# Side-chain swaps in a minibinder against antibiotic biosynthesis monooxygenase

Target, antibiotic biosynthesis monooxygenase: MVIVAGHITVNPQQRDSYLAGCVSIVEQARQTDGCLDFAITADLLDSDRVNIFERWESQTAVESFRNSGPSEDQSSAILSASVTEYDIASTRPLTDDGTA

Starting binder: GYAFNHWIAAQVEKELKKYGEGLSREQRQRAFREAFRRVRAFERELRRRAAGLSPREFRRAIRREARRIVREVLREIRA

A model of the two together, with the target as the first chain:
Amino acid sequence: MVIVAGHITVNPQQRDSYLAGCVSIVEQARQTDGCLDFAITADLLDSDRVNIFERWESQTAVESFRNSGPSEDQSSAILSASVTEYDIASTRPLTDDGTA
Amino acid sequence: GYAFNHWIAAQVEKELKKYGEGLSREQRQRAFREAFRRVRAFERELRRRAAGLSPREFRRAIRREARRIVREVLREIRA
């Protein structure tokens, strides 16, 4: 299981437009096989900050989407990035009151 | 694709961390924007021309080019 998480910074005046351009990307990611979670969200406090959280079944799944996913040009708004890929050895759900 | 641009941005930031000591905040942001633009252009060109590269070979080419471009942009800023 792979988590991709962190943030980017954008010009605060362009953040709403940047996020609007991400809607179709988030929709496509959530429909992709092996995508367990995918979120791009405005930060609650910092107006230049956009938070990123992705969870994938495998490294192959994240790379398949990354290489063949939608091509978008709003990337020119990005002023900096701090995004990390985490290889997860184990998990323990905090809210598991039952089993699937 | 979009998610690959975040990966490209991370490679540029890694090289800037390594070679960008002594830059002002404005200079570092300028270096990031220019280097990121150039590496994205290289990635698009490589996808068009590089029939037969494995995903690992493709990423290796991008990492190498990101290093070269970041060092070039830093020389331009420091000139």

All structures and effects on binding described here are computed predictions, not laboratory measurements.

## A10M

The A10M design is predicted to bind far more weakly than the starting binder, which remains the running best. In the binder's first helix, A10 only grazes target V83. With methionine, the model cannot place the binder reliably, perhaps because a long side chain has no room here.

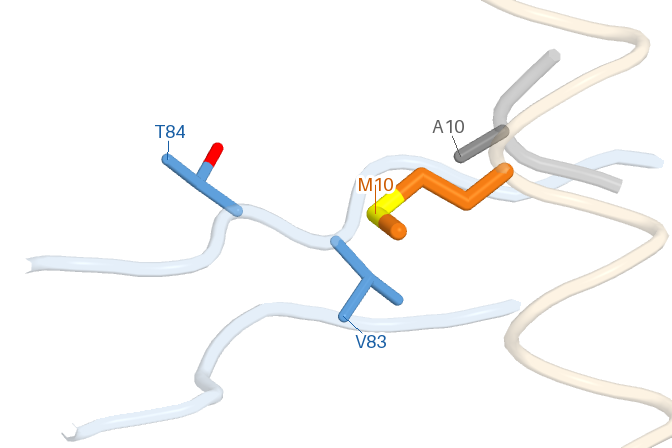
Binder swap A10M beside target V83 and T84, with the old side chain gray, the new one orange and target residues blue. These views use one predicted model apiece and draw its polar contacts as dashes; some don't hold up in repeat predictions, and the text doesn't count them.

## F4T and R59D

Carrying F4T and R59D, the binder is expected to attach more firmly, and becomes the running best. Threonine, like phenylalanine, rests against target R66. In the binder's third helix, position 59 trades a salt bridge with target E63 for one with R66, despite the like charge of E63 nearby. Either swap could be responsible.

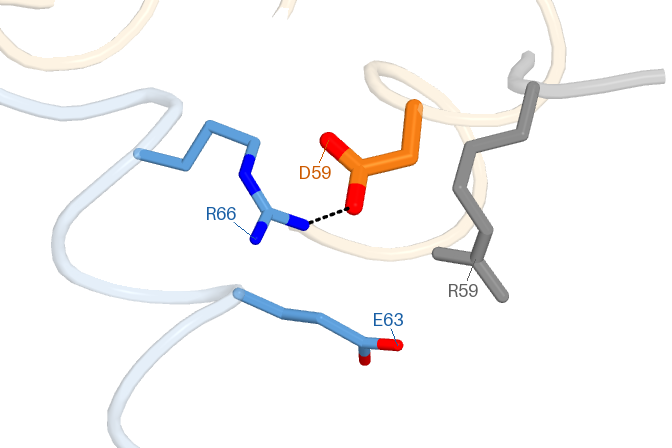
Binder swap R59D with target E63 and R66.

## A3D

Predicted binding after A3D is on par with the running best, so the swap is not kept. Aspartate retains alanine's contact with target F65 and reaches F38, but sits near target E54. Added packing and charge repulsion may cancel.

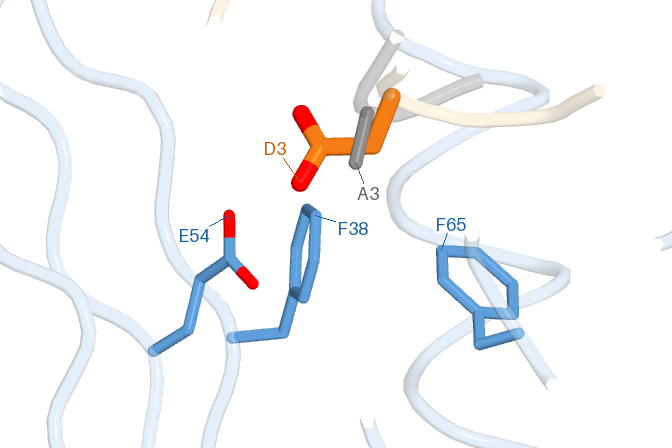
Binder swap A3D with target F38, E54 and F65.

## F32I and R40S

The design with F32I and R40S has far weaker modelled binding than the running best and is discarded. In the binder's second helix, F32 spans target I78, L79 and S80, whereas isoleucine reaches only L79. Serine loses arginine's contact with target S75. Both smaller side chains plausibly leave gaps.

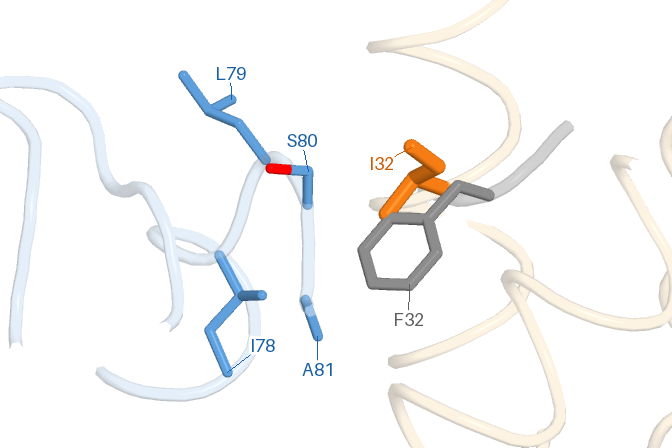
Binder swap F32I with target I78, L79, S80 and A81.

## Y2Q and T4M

With Y2Q and T4M, the binder is predicted to hold the target more firmly, making this the running best. Position 2 shifts from target I25 and F65 to Y18 and Q74. Methionine keeps threonine's contact with target R66 and extends to N67, which also gains hydrogen bonds from binder R47 and D59. The longer side chain may help, but the swaps' contributions cannot be separated.

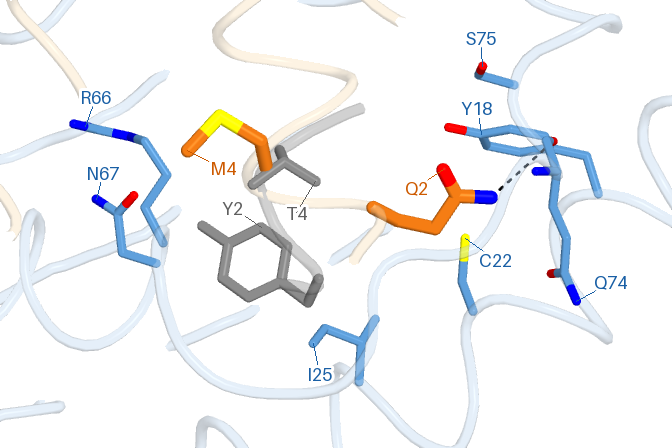
Binder swaps Y2Q and T4M with target Y18, C22, I25, R66, N67, Q74 and S75.

## Q2D and F36E

Computed binding after Q2D and F36E is far worse than that of the running best, and both are dropped. Aspartate leaves target Y18 and Q74 for I25 and the like-charged E72. Glutamate replaces phenylalanine's packing against target S75 and I78 with a hydrogen bond to S76. Binder H6 also loses its bond to target Y18. Repulsion and lost nonpolar contact may both contribute.

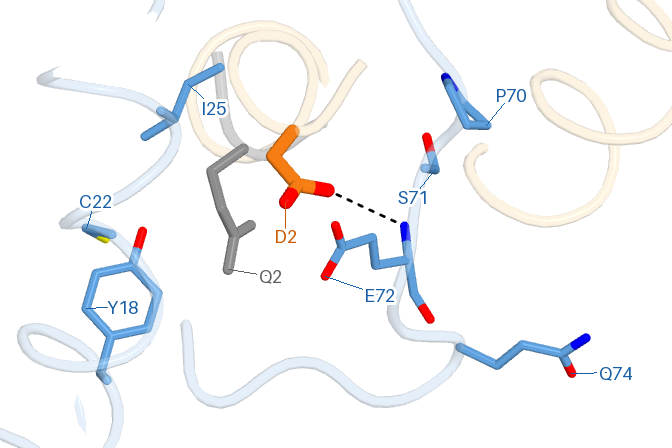
Binder swap Q2D with target Y18, I25, E72 and Q74.

## R47Y

The R47Y design is predicted to bind more weakly than the running best and is set aside. From the binder's second helix, arginine hydrogen-bonds to target N67, including its backbone. Tyrosine instead lies along the target loop at S68, G69 and P70, which seems a poor substitute for those bonds.

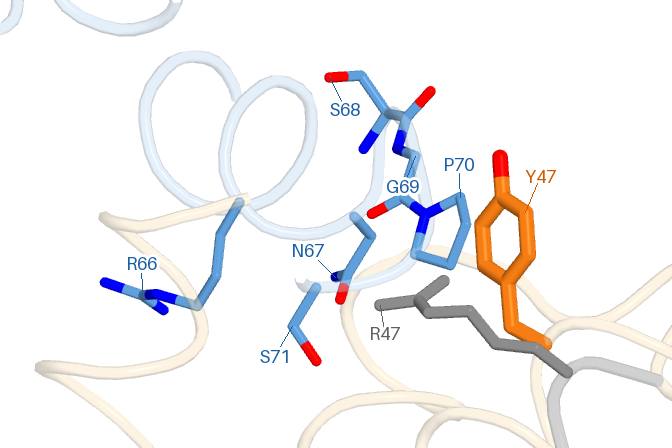
Binder swap R47Y with target N67, S68, G69 and P70.

## G1R

Carrying G1R, the binder is expected to attach far less firmly, so glycine stays. At the binder's N-terminus, glycine's backbone hydrogen-bonds to that of target P70. Arginine also bonds there and adds packing against target G69, P70 and S71. These contacts do not explain the loss.

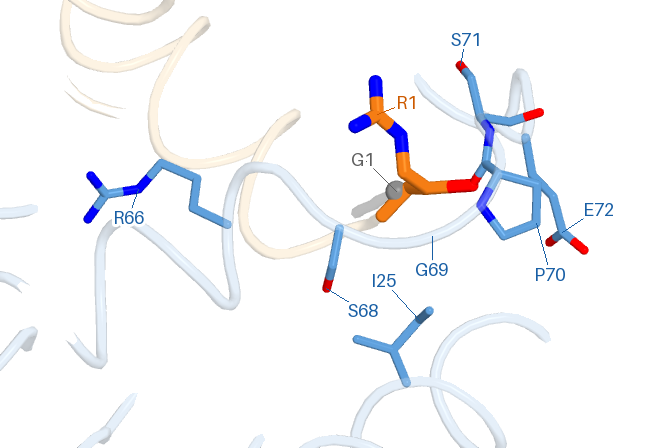
Binder swap G1R with target G69, P70 and S71.

## H6S and D59S

Modelled binding after H6S and D59S is worse than that of the running best, and neither is retained. Histidine nestles against target I8 and I52 and hydrogen-bonds to Y18, while serine hardly reaches them. At binder position 59, serine gives up the salt bridge with target R66 and the hydrogen bond to N67. Either loss could account for the decline.

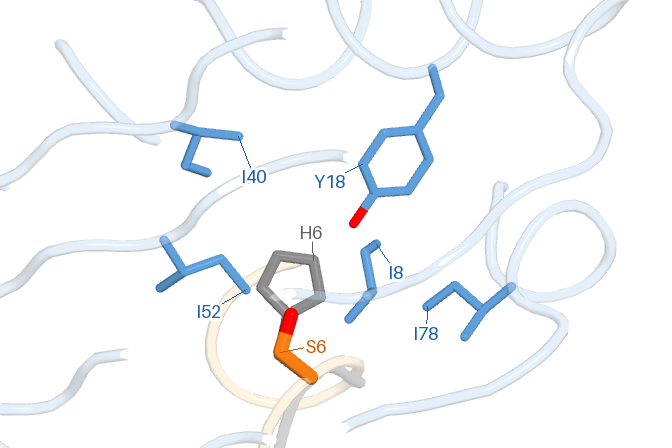
Binder swap H6S with target I8, Y18 and I52.

## N5D and F36Y

The design with N5D and F36Y has predicted binding comparable to the running best, which stands. Both binder positions lose contact with target S75. Aspartate only brushes target I78, but tyrosine still packs against it, suggesting that another aromatic ring can serve at position 36.

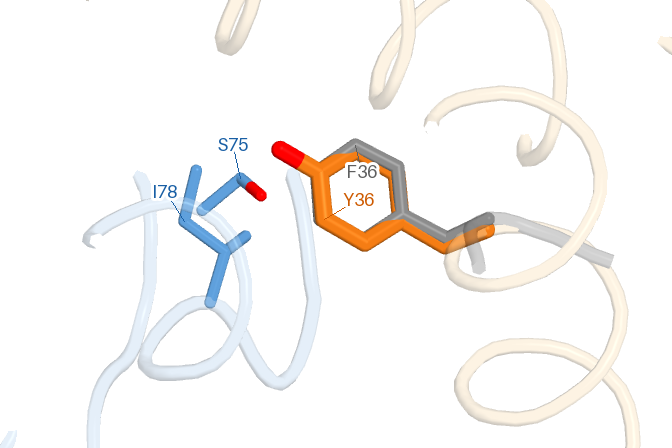
Binder swap F36Y with target S75 and I78.

## E13I and E43D

With E13I and E43D, the binder is predicted to attach far less firmly, and the pair is rejected. Binder E13 rests on target A81 and hydrogen-bonds to its backbone, which isoleucine's side chain cannot do. Shortening binder E43 removes a marginal contact with target S71, and binder R40 loses its salt bridge with target D73. The lost polar links are a plausible cause.

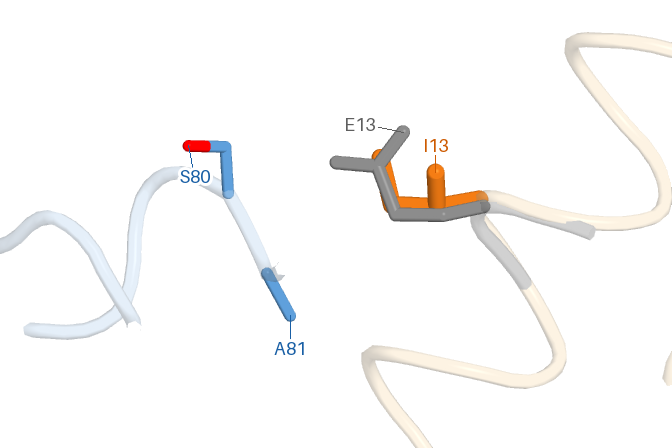
Binder swap E13I with target S80 and A81.

## G1N

Computed binding after G1N is better than that of the running best, so this design takes its place. Where glycine bonds to target P70, asparagine packs against target I25 and hydrogen-bonds to the backbone of F65 and S68. A compact amide may anchor the terminus in a way that the longer arginine cannot.

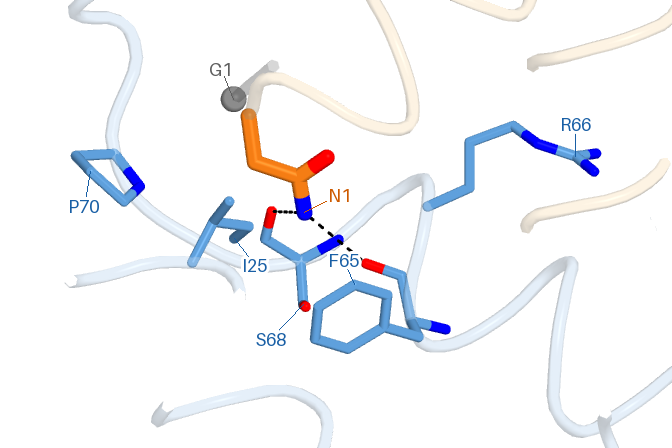
Binder swap G1N with target I25, F65, S68 and P70.

## R40Y and R47E

The design with R40Y and R47E is predicted to bind more weakly than the running best and is not pursued. Tyrosine exchanges the salt bridge with target D73 for packing against S71 and S75 and a bond to the E72 backbone. Glutamate forfeits the bonds to target N67 and only skims G69 and P70. The new contacts apparently fail to make up for the old.

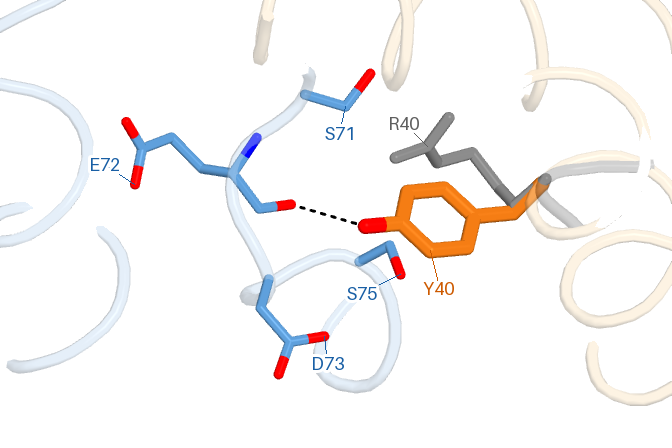
Binder swap R40Y with target S71, E72, D73 and S75.

## W7S and R47P

Carrying W7S and R47P, the binder is expected to attach far less firmly, leaving the running best unchanged. Serine still meets target R66, though with much less surface to offer than tryptophan. Proline loses the bonds to target N67 and may also distort the binder's second helix.

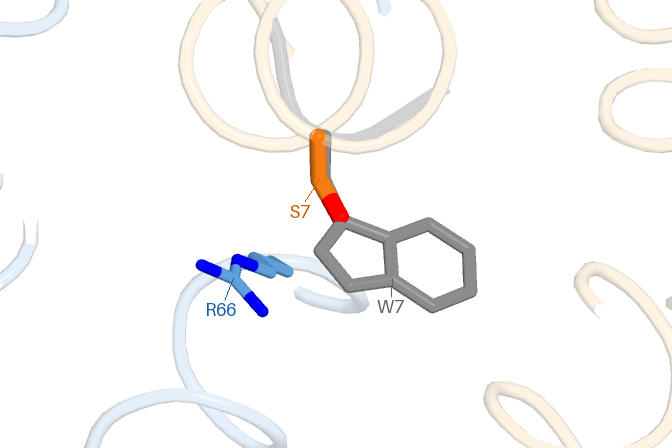
Binder swap W7S with target R66.

## Q2R

Predicted binding after Q2R matches that of the running best, so glutamine stays. Glutamine touches target Y18 and I25 and hydrogen-bonds to Y18. Arginine bonds to the Y18 backbone, contacts target G21 and C22, and forms a salt bridge with E72. The new charge pair may simply offset the lost I25 contact.

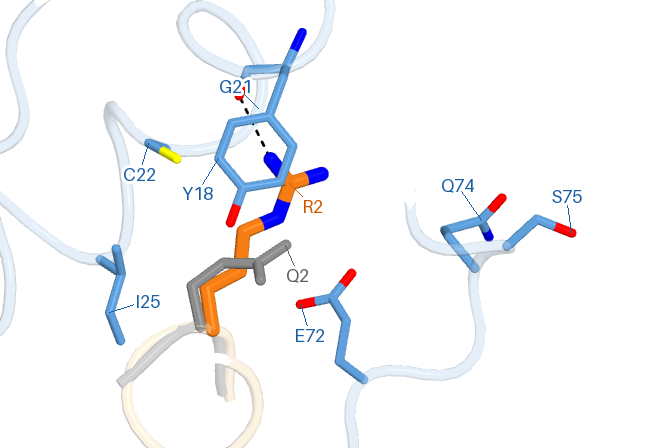
Binder swap Q2R with target Y18, G21, C22, I25 and E72.

## N1F and A10E

The design with N1F and A10E has far weaker modelled binding than the running best and is dropped. Phenylalanine packs broadly, including against target I25, Q28 and F65, but lacks asparagine's bonds to the target backbone. Glutamate bonds to the backbone of target V83, which alanine only grazes, while binder P55 loses contact with target E63, S64 and N67. Bulk at either position may displace the binder.

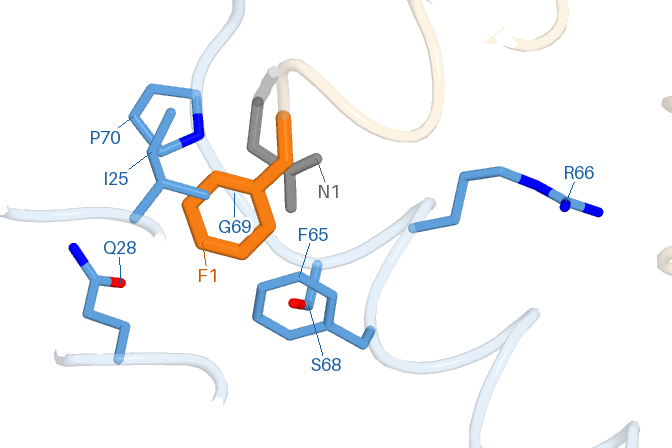
Binder swap N1F with target I25, Q28, F65, S68 and G69.

## The best design and what the target favors

The best design carries G1N, Y2Q, F4M and R59D, and is confidently modelled, with far stronger predicted binding than the starting binder.

Final binder: NQAMNHWIAAQVEKELKKYGEGLSREQRQRAFREAFRRVRAFERELRRRAAGLSPREFDRAIRREARRIVREVLREIRA

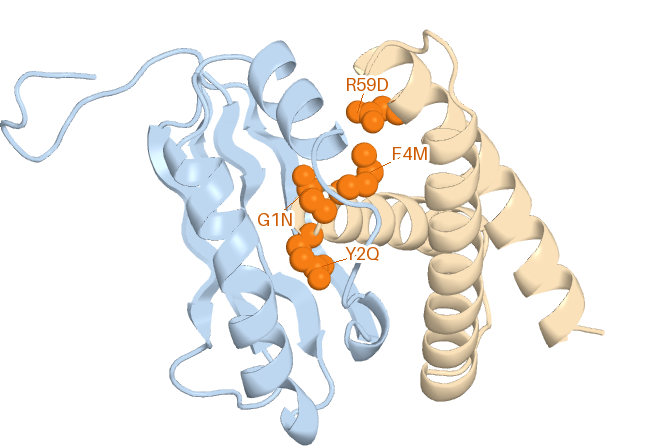
The final complex, with the target pale blue, the binder pale orange and side chains that differ from the start shown as orange spheres.

The predictions favor a compact amide at binder position 1 to bond with the target backbone, and glutamine or arginine at 2 beside target Y18. They also favor arginine at binder position 47 for hydrogen bonding to target N67.

Other preferences are less certain because they rest on paired swaps. Around target R66 and N67, the favored binder residues are methionine at 4, tryptophan at 7 and aspartate at 59. Binder H6 suits target I8, Y18 and I52, and aromatic rings at 32 and 36 suit the nonpolar patch at target I78 and L79. Binder E13 and R40 supply polar links to target A81 and D73, respectively.

The predictions argue against bulky side chains at binder positions 1 and 10 and against replacing R47. More tentatively, they discourage acidic residues at 2 and 36 and shrinking the large side chains that reach the target.